# Side-chain recognition of TusB by an antibody Fv

The target is the sulfurtransferase complex subunit TusB from Thermodesulfobacteriota.

Target sequence: MLFLLTTADASVLDTVDRLAADEDKELLLISDAVYLSREAMAEALSSHSIDEVYAEEAALAKRGIKPAAAWEAVSMERIVEIVLDGKKLVQL

Starting Fv, with heavy (H:) and light (L:) chains each numbered sequentially: VH: QVQLQQWGAGLLKPSETLSLTCAVYGGSVSSYFWSWIRQPPGKGLEWIGEILGKVYTLYNPSLKSRVTMSVDTSKNQFSLKVSSVTAADTAVYFCARFDASILALDVWGKGTTVTVSS VL: QSVLTQPPSASGTPGQRVSISCSGSSSNDGNSNVWWYQQLPGTAPKLLIFENDERPSGVPDRFSGSKSGTSASLAISGLRSEDEADYYCAALLIDTDLVVFGTGTKVTVL

Predicted complex (target, then binder):
Amino acid sequence: MLFLLTTADASVLDTVDRLAADEDKELLLISDAVYLSREAMAEALSSHSIDEVYAEEAALAKRGIKPAAAWEAVSMERIVEIVLDGKKLVQL
Amino acid sequence: QVQLQQWGAGLLKPSETLSLTCAVYGGSVSSYFWSWIRQPPGKGLEWIGEILGKVYTLYNPSLKSRVTMSVDTSKNQFSLKVSSVTAADTAVYFCARFDASILALDVWGKGTTVTVSS
Amino acid sequence: QSVLTQPPSASGTPGQRVSISCSGSSSNDGNSNVWWYQQLPGTAPKLLIFENDERPSGVPDRFSGSKSGTSASLAISGLRSEDEADYYCAALLIDTDLVVFGTGTKVTVL
Repeated sequence: MLFLLTTADASVLDTVDRLAADEDKELLLISDAVYLSREAMAEALSSHSIDEVYAEEAALAKRGIKPAAAWEAVSMERIVEIVLDGKKLVQL
Repeated sequence: QVQLQQWGAGLLKPSETLSLTCAVYGGSVSSYFWSWIRQPPGKGLEWIGEILGKVYTLYNPSLKSRVTMSVDTSKNQFSLKVSSVTAADTAVYFCARFDASILALDVWGKGTTVTVSS
Repeated sequence: QSVLTQPPSASGTPGQRVSISCSGSSSNDGNSNVWWYQQLPGTAPKLLIFENDERPSGVPDRFSGSKSGTSASLAISGLRSEDEADYYCAALLIDTDLVVFGTGTKVTVL
């Protein structure tokens, strides 16, 4: 299950757990939500069993931050591929 | 608009634990990164650490062994504890909100003066 | 830990332009975005500049920020007696995610 986040609000991680149930949890982070992709957040995300994190490349560059090494910085073209891959998409 | 009100004990003896609380008004303590910053008399600002909800903390490495931050969602508050204080911990302590949309500490408490007797 | 270095003091007469530098001493590939604070005596810091050069609502346009490489600058044009304060830069370190403040600059209006 793919979750689209637009804000740096970690309270949604409990909602992600509830909505995903036993499904894989993937985060697509755009705008301010890319702040959650930082190395300092990696352990917290792993404790919620987040399988993949995709962070919008332009939003990272604008904010002067990098995703953790385990996560992927993604272009708009890559975002379109991820969204069209056929996974259930939930915007939070 | 978000407002912060902070309090805690202002006078401590060496080896005691400093404990400060910051109440959040006009917003949710779960929605932002919250920070503590201190300023020794006549000196600059030192970032102590940040917290996001109950899931994430990051501390200044120089203080990490003595610092604990926590959130109380039922009271909409966050807190700082500094153990084993010395005179070097004498400072004004500020709570602040980190706004990820601008990558800055944009809302500050008024400060709490903490003095550790020599 | 990385240090953001500022001159300890700066001064000017009313109406002059004062500039304050902020430079990184870390091995980062470049500073993150820089923000600036004004701290009037006995008060909490007030945000003046974010994202290197953006002003929050209510900050006069005589305050301006810039950044080039690892160096940032705050400029105060049309200096006024009410600008007498301490000024701090700050940044989020890209490799450690720590927040660091600059060493601070006391601005005096002569």

All structures and outcomes below are computed predictions, and none has been checked by experiment.

## Trial 1: H:K54D and L:D97E

Here H:K54D and L:D97E together greatly raise predicted binding. In CDR-L3, L:Asp97 rests against target Arg38 and Ala40 and hydrogen-bonds to the Ala40 backbone. Glutamate, one methylene longer, keeps these contacts and adds packing and a backbone hydrogen bond at target Glu39. Position H:54 in CDR-H2 has no stable contact with either charge, and H:Leu52 loses target Met41.

The longer reach plausibly helps, although the trial does not separate the mutations. Both are carried forward in the parent, the best design so far.

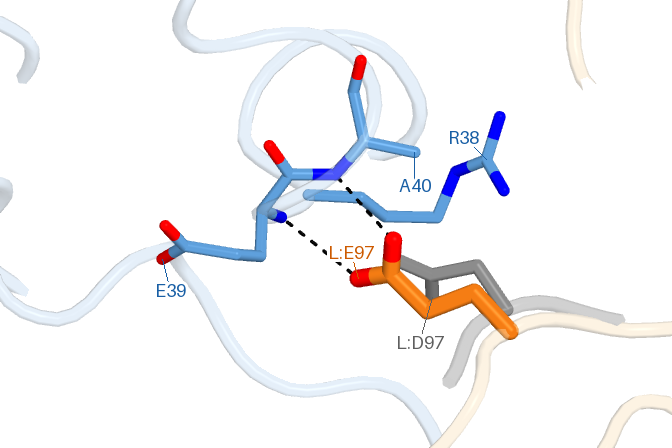
L:D97E beside target Arg38, Glu39 and Ala40, with the old side chain gray, the new one orange and the target residues blue. Each close-up shows one of several predicted models, with close polar atoms joined by dashes; the text counts only contacts that most of the models share.

## Trial 2: L:S32N

In silico, L:S32N should lower affinity for the target. L:Ser32 in CDR-L1 makes no lasting contact, and the larger asparagine only grazes target Gly64 in a loop. So small a difference does not explain the loss. The parent keeps its serine.

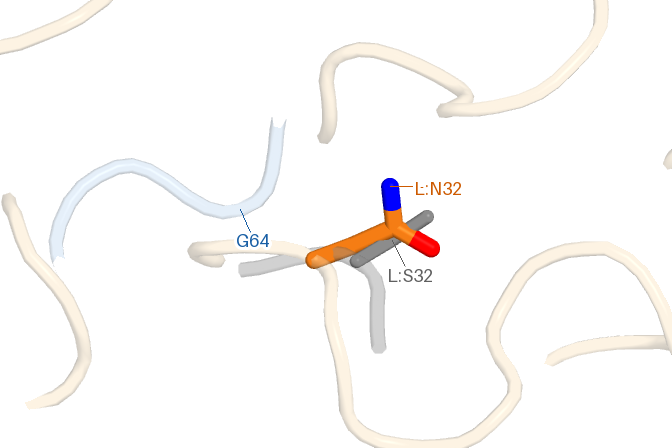
L:S32N near target Gly64.

## Trial 3: H:V55M and H:Y56K

When H:V55M and H:Y56K are introduced into the parent, predicted binding holds about steady. In CDR-H2, H:Val55 only brushes the target, whereas the longer methionine lies against Ala10, Leu13 and Ala44. H:Tyr56 hydrogen-bonds to target Arg38 and covers Ala40 and Met41; lysine trades these contacts for a salt bridge with Glu43. L:Glu97 also stops packing against target Ala40. Gains and losses may cancel, and neither mutation is kept.

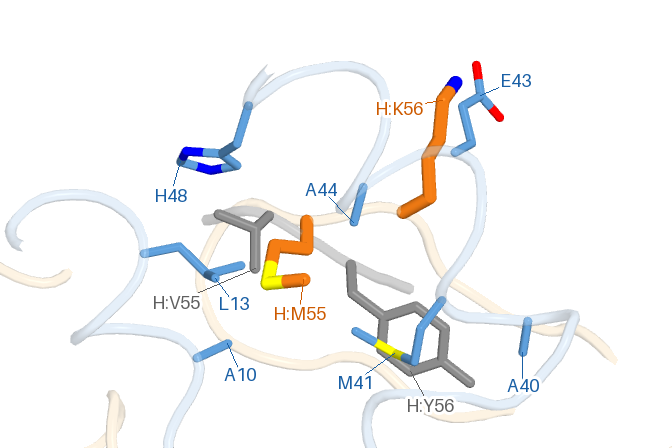
H:V55M and H:Y56K among target Ala10, Leu13, Ala40, Met41, Glu43, Ala44 and His48.

## Trial 4: H:S30N and L:E97D

The combination of H:S30N and L:E97D is predicted to hurt binding severely. In CDR-H1, H:Ser30 skims target Asp9, Ala10 and Ser11, while the asparagine variant forms a backbone-to-backbone hydrogen bond with Ala10. Shortening L:Glu97 leaves only packing against target Arg38 and removes the hydrogen bonds to the Glu39 and Ala40 backbone.

As in trial 1, carboxylate reach appears to matter, though a second mutation again clouds the attribution. The parent stands.

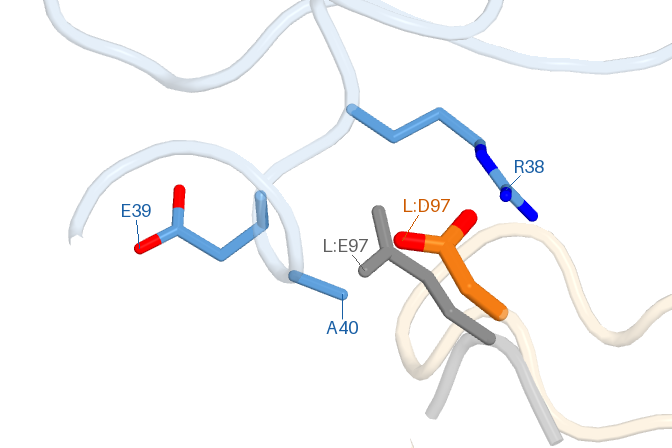
L:E97D beside target Arg38, Glu39 and Ala40.

## Trial 5: H:S31R

Here H:S31R lowers modelled binding. H:Ser31 in CDR-H1 hydrogen-bonds to target Asp9, and arginine forms a salt bridge with the same loop residue. A charge pair need not outperform a neutral hydrogen bond: ordering and partly desolvating the long side chain may cost more than the bridge returns. Serine stays.

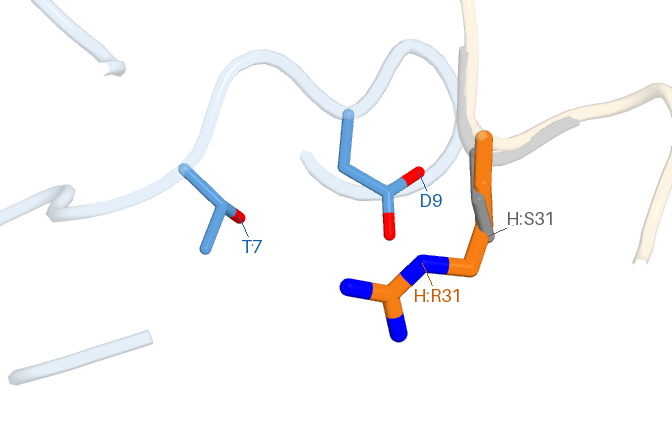
H:S31R with target Thr7 and Asp9.

## Trial 6: H:S30F and H:L103F

In silico, H:S30F with H:L103F should reduce affinity. At H:30, phenylalanine turns a glancing contact into packing against target Ser11. In CDR-H3, H:Leu103 lies against target Tyr35 and Arg63, and phenylalanine there extends to Ile65 as well. Elsewhere, H:Leu52 meets target Met41 and L:Glu51 meets Lys62.

The added contacts do not account for the decline, though one or both rings may fit with strain. Neither is retained.

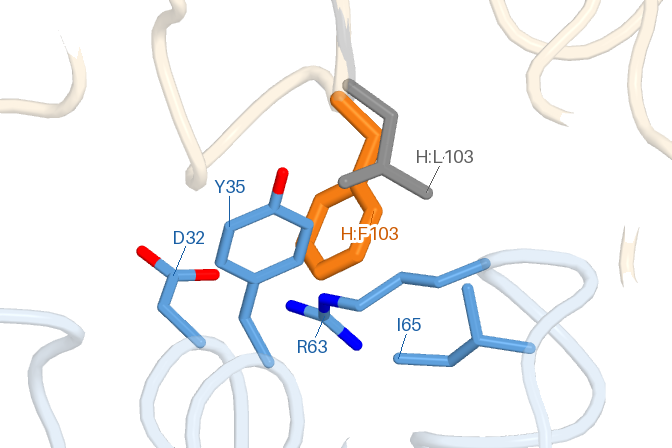
H:L103F with target Asp32, Tyr35, Arg63 and Ile65.

## Trial 7: L:N31F

When L:N31F enters the parent, computed binding declines steeply. L:Asn31 in CDR-L1 just reaches target Gly64, and phenylalanine finds no consistent partner. The contacts leave a loss of this size unexplained; perhaps the small polar residue supports the shape of its own loop. The parent is unchanged.

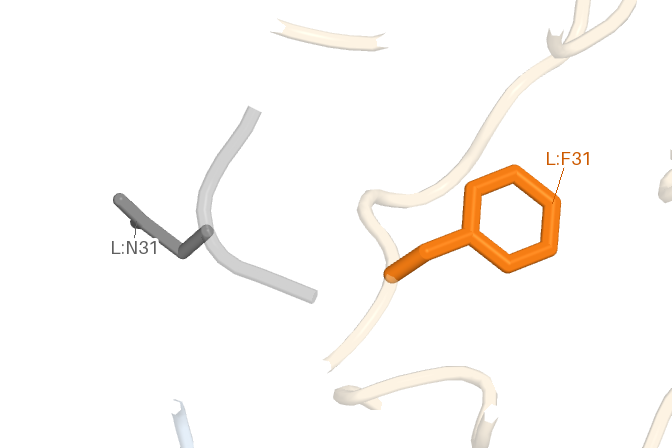
L:N31F, with the old binder superposed on the new pose and no target residue near enough to draw.

## Trial 8: H:L52F

The H:L52F mutation is predicted to help binding greatly. In CDR-H2, H:Leu52 contacts only target Ala10. Phenylalanine spans the loop residues Ala8, Asp9 and Ala10 and the helical residues Leu36 and Met41. Nearby, H:Val55 settles against target Ala10 and Met41, while L:Glu97 gains a salt bridge with Arg38 and gives up packing against Ala40.

The broad ring probably fills a largely nonpolar space between loop and helix that leucine leaves open. This variant becomes the parent.

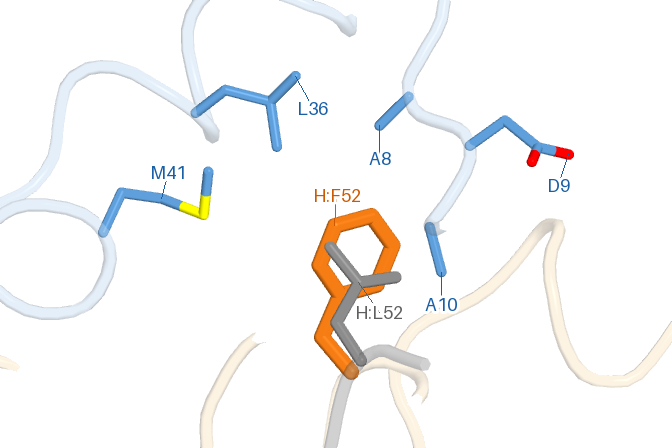
H:L52F with target Ala8, Asp9, Ala10, Leu36 and Met41.

## Trial 9: H:Y56V

Here H:Y56V weakens predicted binding. Valine preserves the tyrosine's packing against target Ala40 and Met41, but its side chain cannot hydrogen-bond to Arg38. H:Phe33 also loses contact with target Ala8. Nonpolar contact alone seems insufficient at this position, and tyrosine is retained.

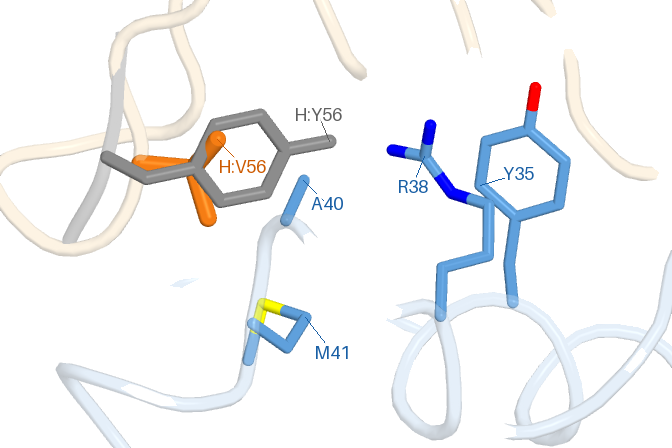
H:Y56V with target Tyr35, Arg38, Ala40 and Met41.

## Trial 10: H:V55Y and L:E97W

In silico, H:V55Y with L:E97W should lower affinity sharply. In the parent, H:Val55 fits against target Ala10 and Met41, and L:Glu97 engages both the Arg38 charge and the Glu39 and Ala40 backbone. The variant cannot be placed reliably on the target, so its contacts are unknown. Loss of the carboxylate, crowding by either ring, or both could be responsible. The pair is dropped.

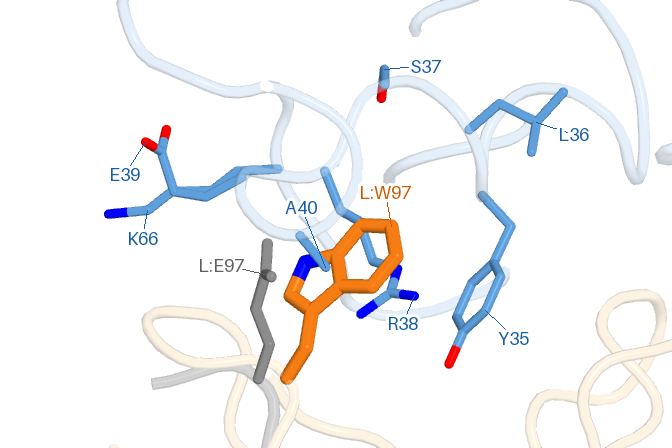
L:E97W, with the variant overlaid on the parent's pose, beside target Tyr35 through Ala40 and Lys66.

## Trial 11: H:E50G and H:D54G

When H:E50G and H:D54G are introduced, predicted binding falls far below the parent's. H:Glu50 in CDR-H2 hydrogen-bonds to target Tyr35 and forms a salt bridge with Arg38, whereas H:Asp54 merely grazes Ala10. The variant's binding geometry is too uncertain to describe.

Glycine necessarily forfeits the side-chain interactions and may also loosen the loop, but each mutation's share is unresolved. Both acidic residues stay.

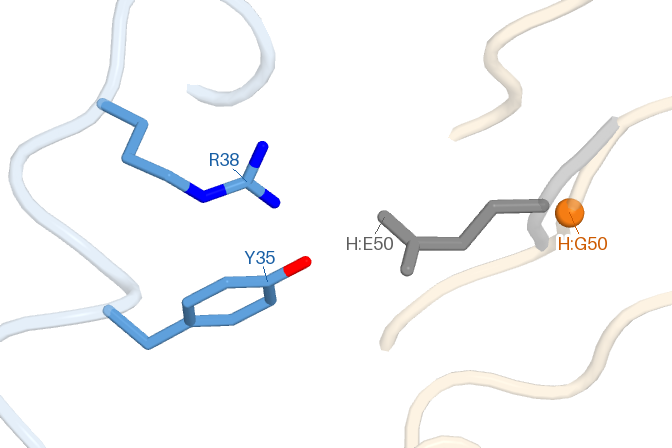
H:E50G, with the variant overlaid on the parent's pose, near target Tyr35 and Arg38.

## Trial 12: H:Y56E

The H:Y56E mutation is expected to hurt binding. Glutamate still touches target Ala40 and Met41 and replaces the hydrogen bond to Arg38 with a salt bridge. However, H:Glu50 loses its hydrogen bond to target Tyr35, and H:Phe33 parts from Ala8.

Target Arg38 already pairs with H:Glu50 and L:Glu97, so further negative charge may disturb the arrangement. With trial 9, this suggests that tyrosine suits the site by combining a broad ring with a neutral hydroxyl. The parent keeps it.

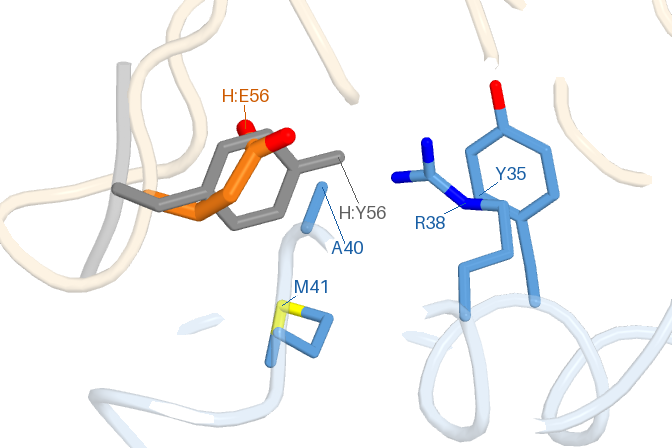
H:Y56E with target Tyr35, Arg38, Ala40 and Met41.

## Trial 13: H:F98L and H:L103V

Here H:F98L and H:L103V together raise predicted binding. Both CDR-H3 side chains shrink without losing their partners: H:Leu98 still meets target Tyr35, and H:Val103 still meets Tyr35 and Arg63. In addition, H:Ala100 now rests against target Asp32, and L:Leu92 against Tyr35.

Less bulk may let neighboring residues settle around this helix, although neither mutation is tested alone. Both pass into the new parent.

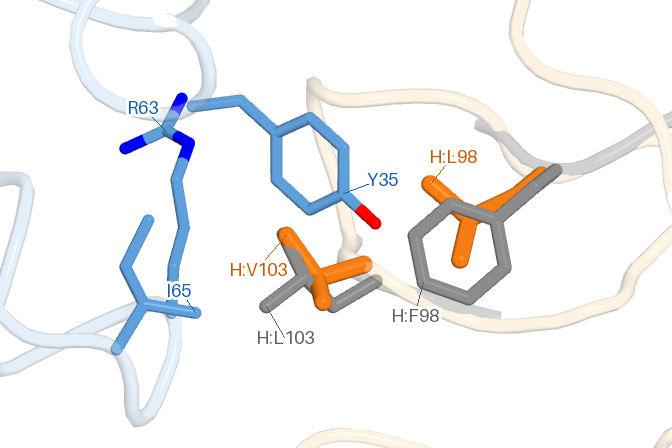
H:F98L and H:L103V with target Tyr35, Arg63 and Ile65.

## Trial 14: L:I94K

In silico, L:I94K should leave affinity about the same. L:Ile94 in CDR-L3 lies along the target loop at Gly64, Ile65 and Lys66. Lysine keeps Gly64 and Ile65 but loses the like-charged Lys66. Its methylene chain may replace enough of the isoleucine surface to be tolerated. The parent retains isoleucine.

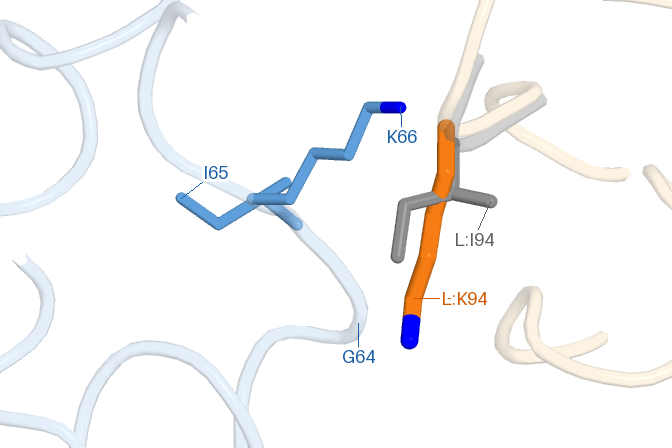
L:I94K beside target Gly64, Ile65 and Lys66.

## Trial 15: H:F33I and L:E51W

When H:F33I and L:E51W are placed in the parent, modelled binding declines. H:Phe33 in CDR-H1 covers target Ala8, Tyr35 and Leu36, of which isoleucine reaches only Tyr35. In CDR-L2, tryptophan maintains the packing of L:Glu51 against target Lys62 but forfeits the salt bridge. H:Glu50 also loses its hydrogen bond to target Tyr35, while L:Glu97 gains a backbone hydrogen bond with Arg38.

Either the reduced packing or the missing charge pair could explain the result. Neither mutation is kept.

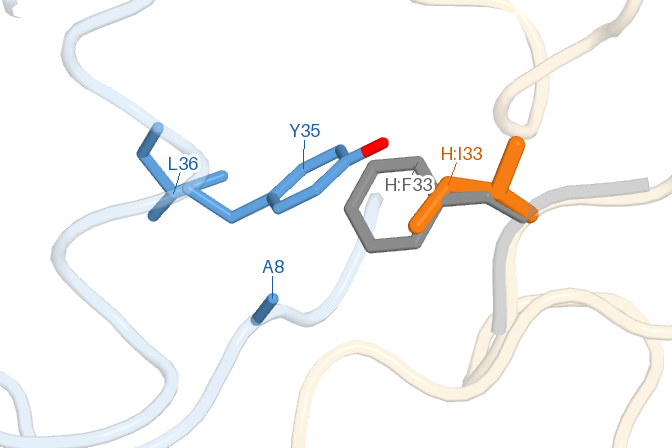
H:F33I with target Ala8, Tyr35 and Leu36.

## Trial 16: H:E50D and H:S101G

The pairing of H:E50D with H:S101G is predicted to hurt binding. Aspartate has the charge of H:Glu50 but no longer holds target Tyr35 or Arg38. At H:101 in CDR-H3, serine and glycine alike only skim target Asp32, Lys62 and Arg63. H:Phe33 loses target Leu36 and H:Ala100 loses Asp32, although a potentially repulsive approach of H:Asp99 to that aspartate also disappears.

Insufficient reach at H:50 is a reasonable inference, but added flexibility from glycine may contribute. The parent stands.

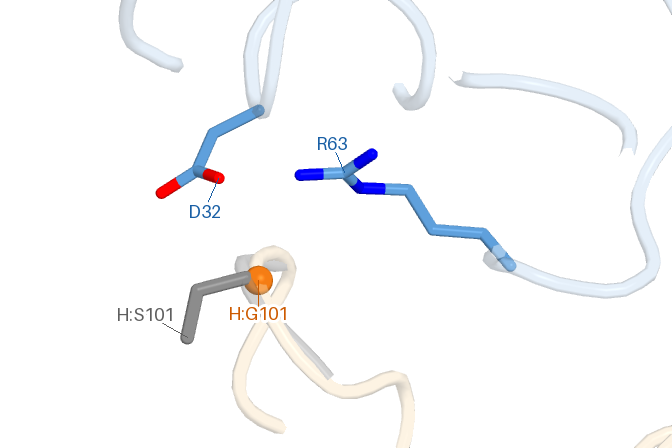
H:S101G near target Asp32 and Arg63.

## The resulting design

The best design overall is that of trial 13, which carries H:L52F, H:K54D, H:F98L, H:L103V and L:D97E. It is predicted to bind far better than the starting Fv, and its interface is modelled with confidence.

Final sequence: VH: QVQLQQWGAGLLKPSETLSLTCAVYGGSVSSYFWSWIRQPPGKGLEWIGEIFGDVYTLYNPSLKSRVTMSVDTSKNQFSLKVSSVTAADTAVYFCARLDASIVALDVWGKGTTVTVSS VL: QSVLTQPPSASGTPGQRVSISCSGSSSNDGNSNVWWYQQLPGTAPKLLIFENDERPSGVPDRFSGSKSGTSASLAISGLRSEDEADYYCAALLIDTELVVFGTGTKVTVL

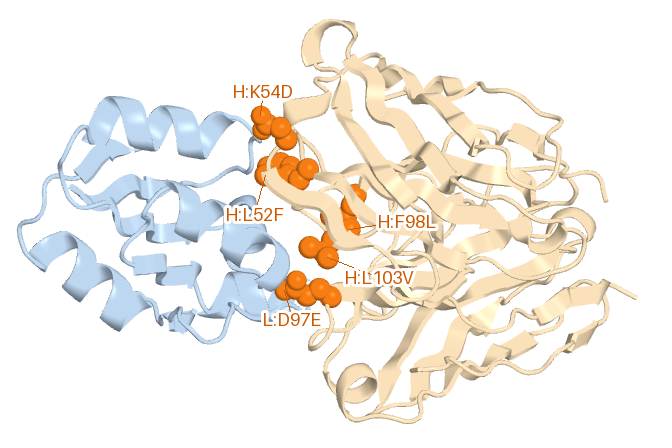
The whole final complex, with TusB pale blue, the Fv pale orange and the side chains that differ from the start as orange spheres.

## What TusB wants from a binder

The predictions favor a polar network around target Arg38. Glutamates at H:50 and L:97 pair with its charge while reaching, respectively, target Tyr35 and the backbone of Glu39 and Ala40. H:Tyr56 adds a neutral hydrogen bond and covers the adjacent helix.

They also favor nonpolar side chains sized to each site. Phenylalanine at H:52, and probably at H:33, suits the surface running from the target's Ala8–Ala10 loop to Leu36 and Met41. Around target Tyr35, the smaller combination of H:Leu98 and H:Val103 is preferred. Elsewhere, H:Ser31 hydrogen-bonds to target Asp9, L:Glu51 and L:Asp95 pair with target Lys62 and Lys66, and L:94 accepts isoleucine or lysine.

Single mutations argue against arginine at H:31, valine or glutamate at H:56, phenylalanine at L:31 and asparagine at L:32. Paired mutations argue, less directly, against shortening or removing the glutamates around target Arg38 and against aromatic bulk at H:30, H:55, H:103, L:51 or L:97. An extra salt bridge or a larger contact surface does not by itself ensure better predicted binding.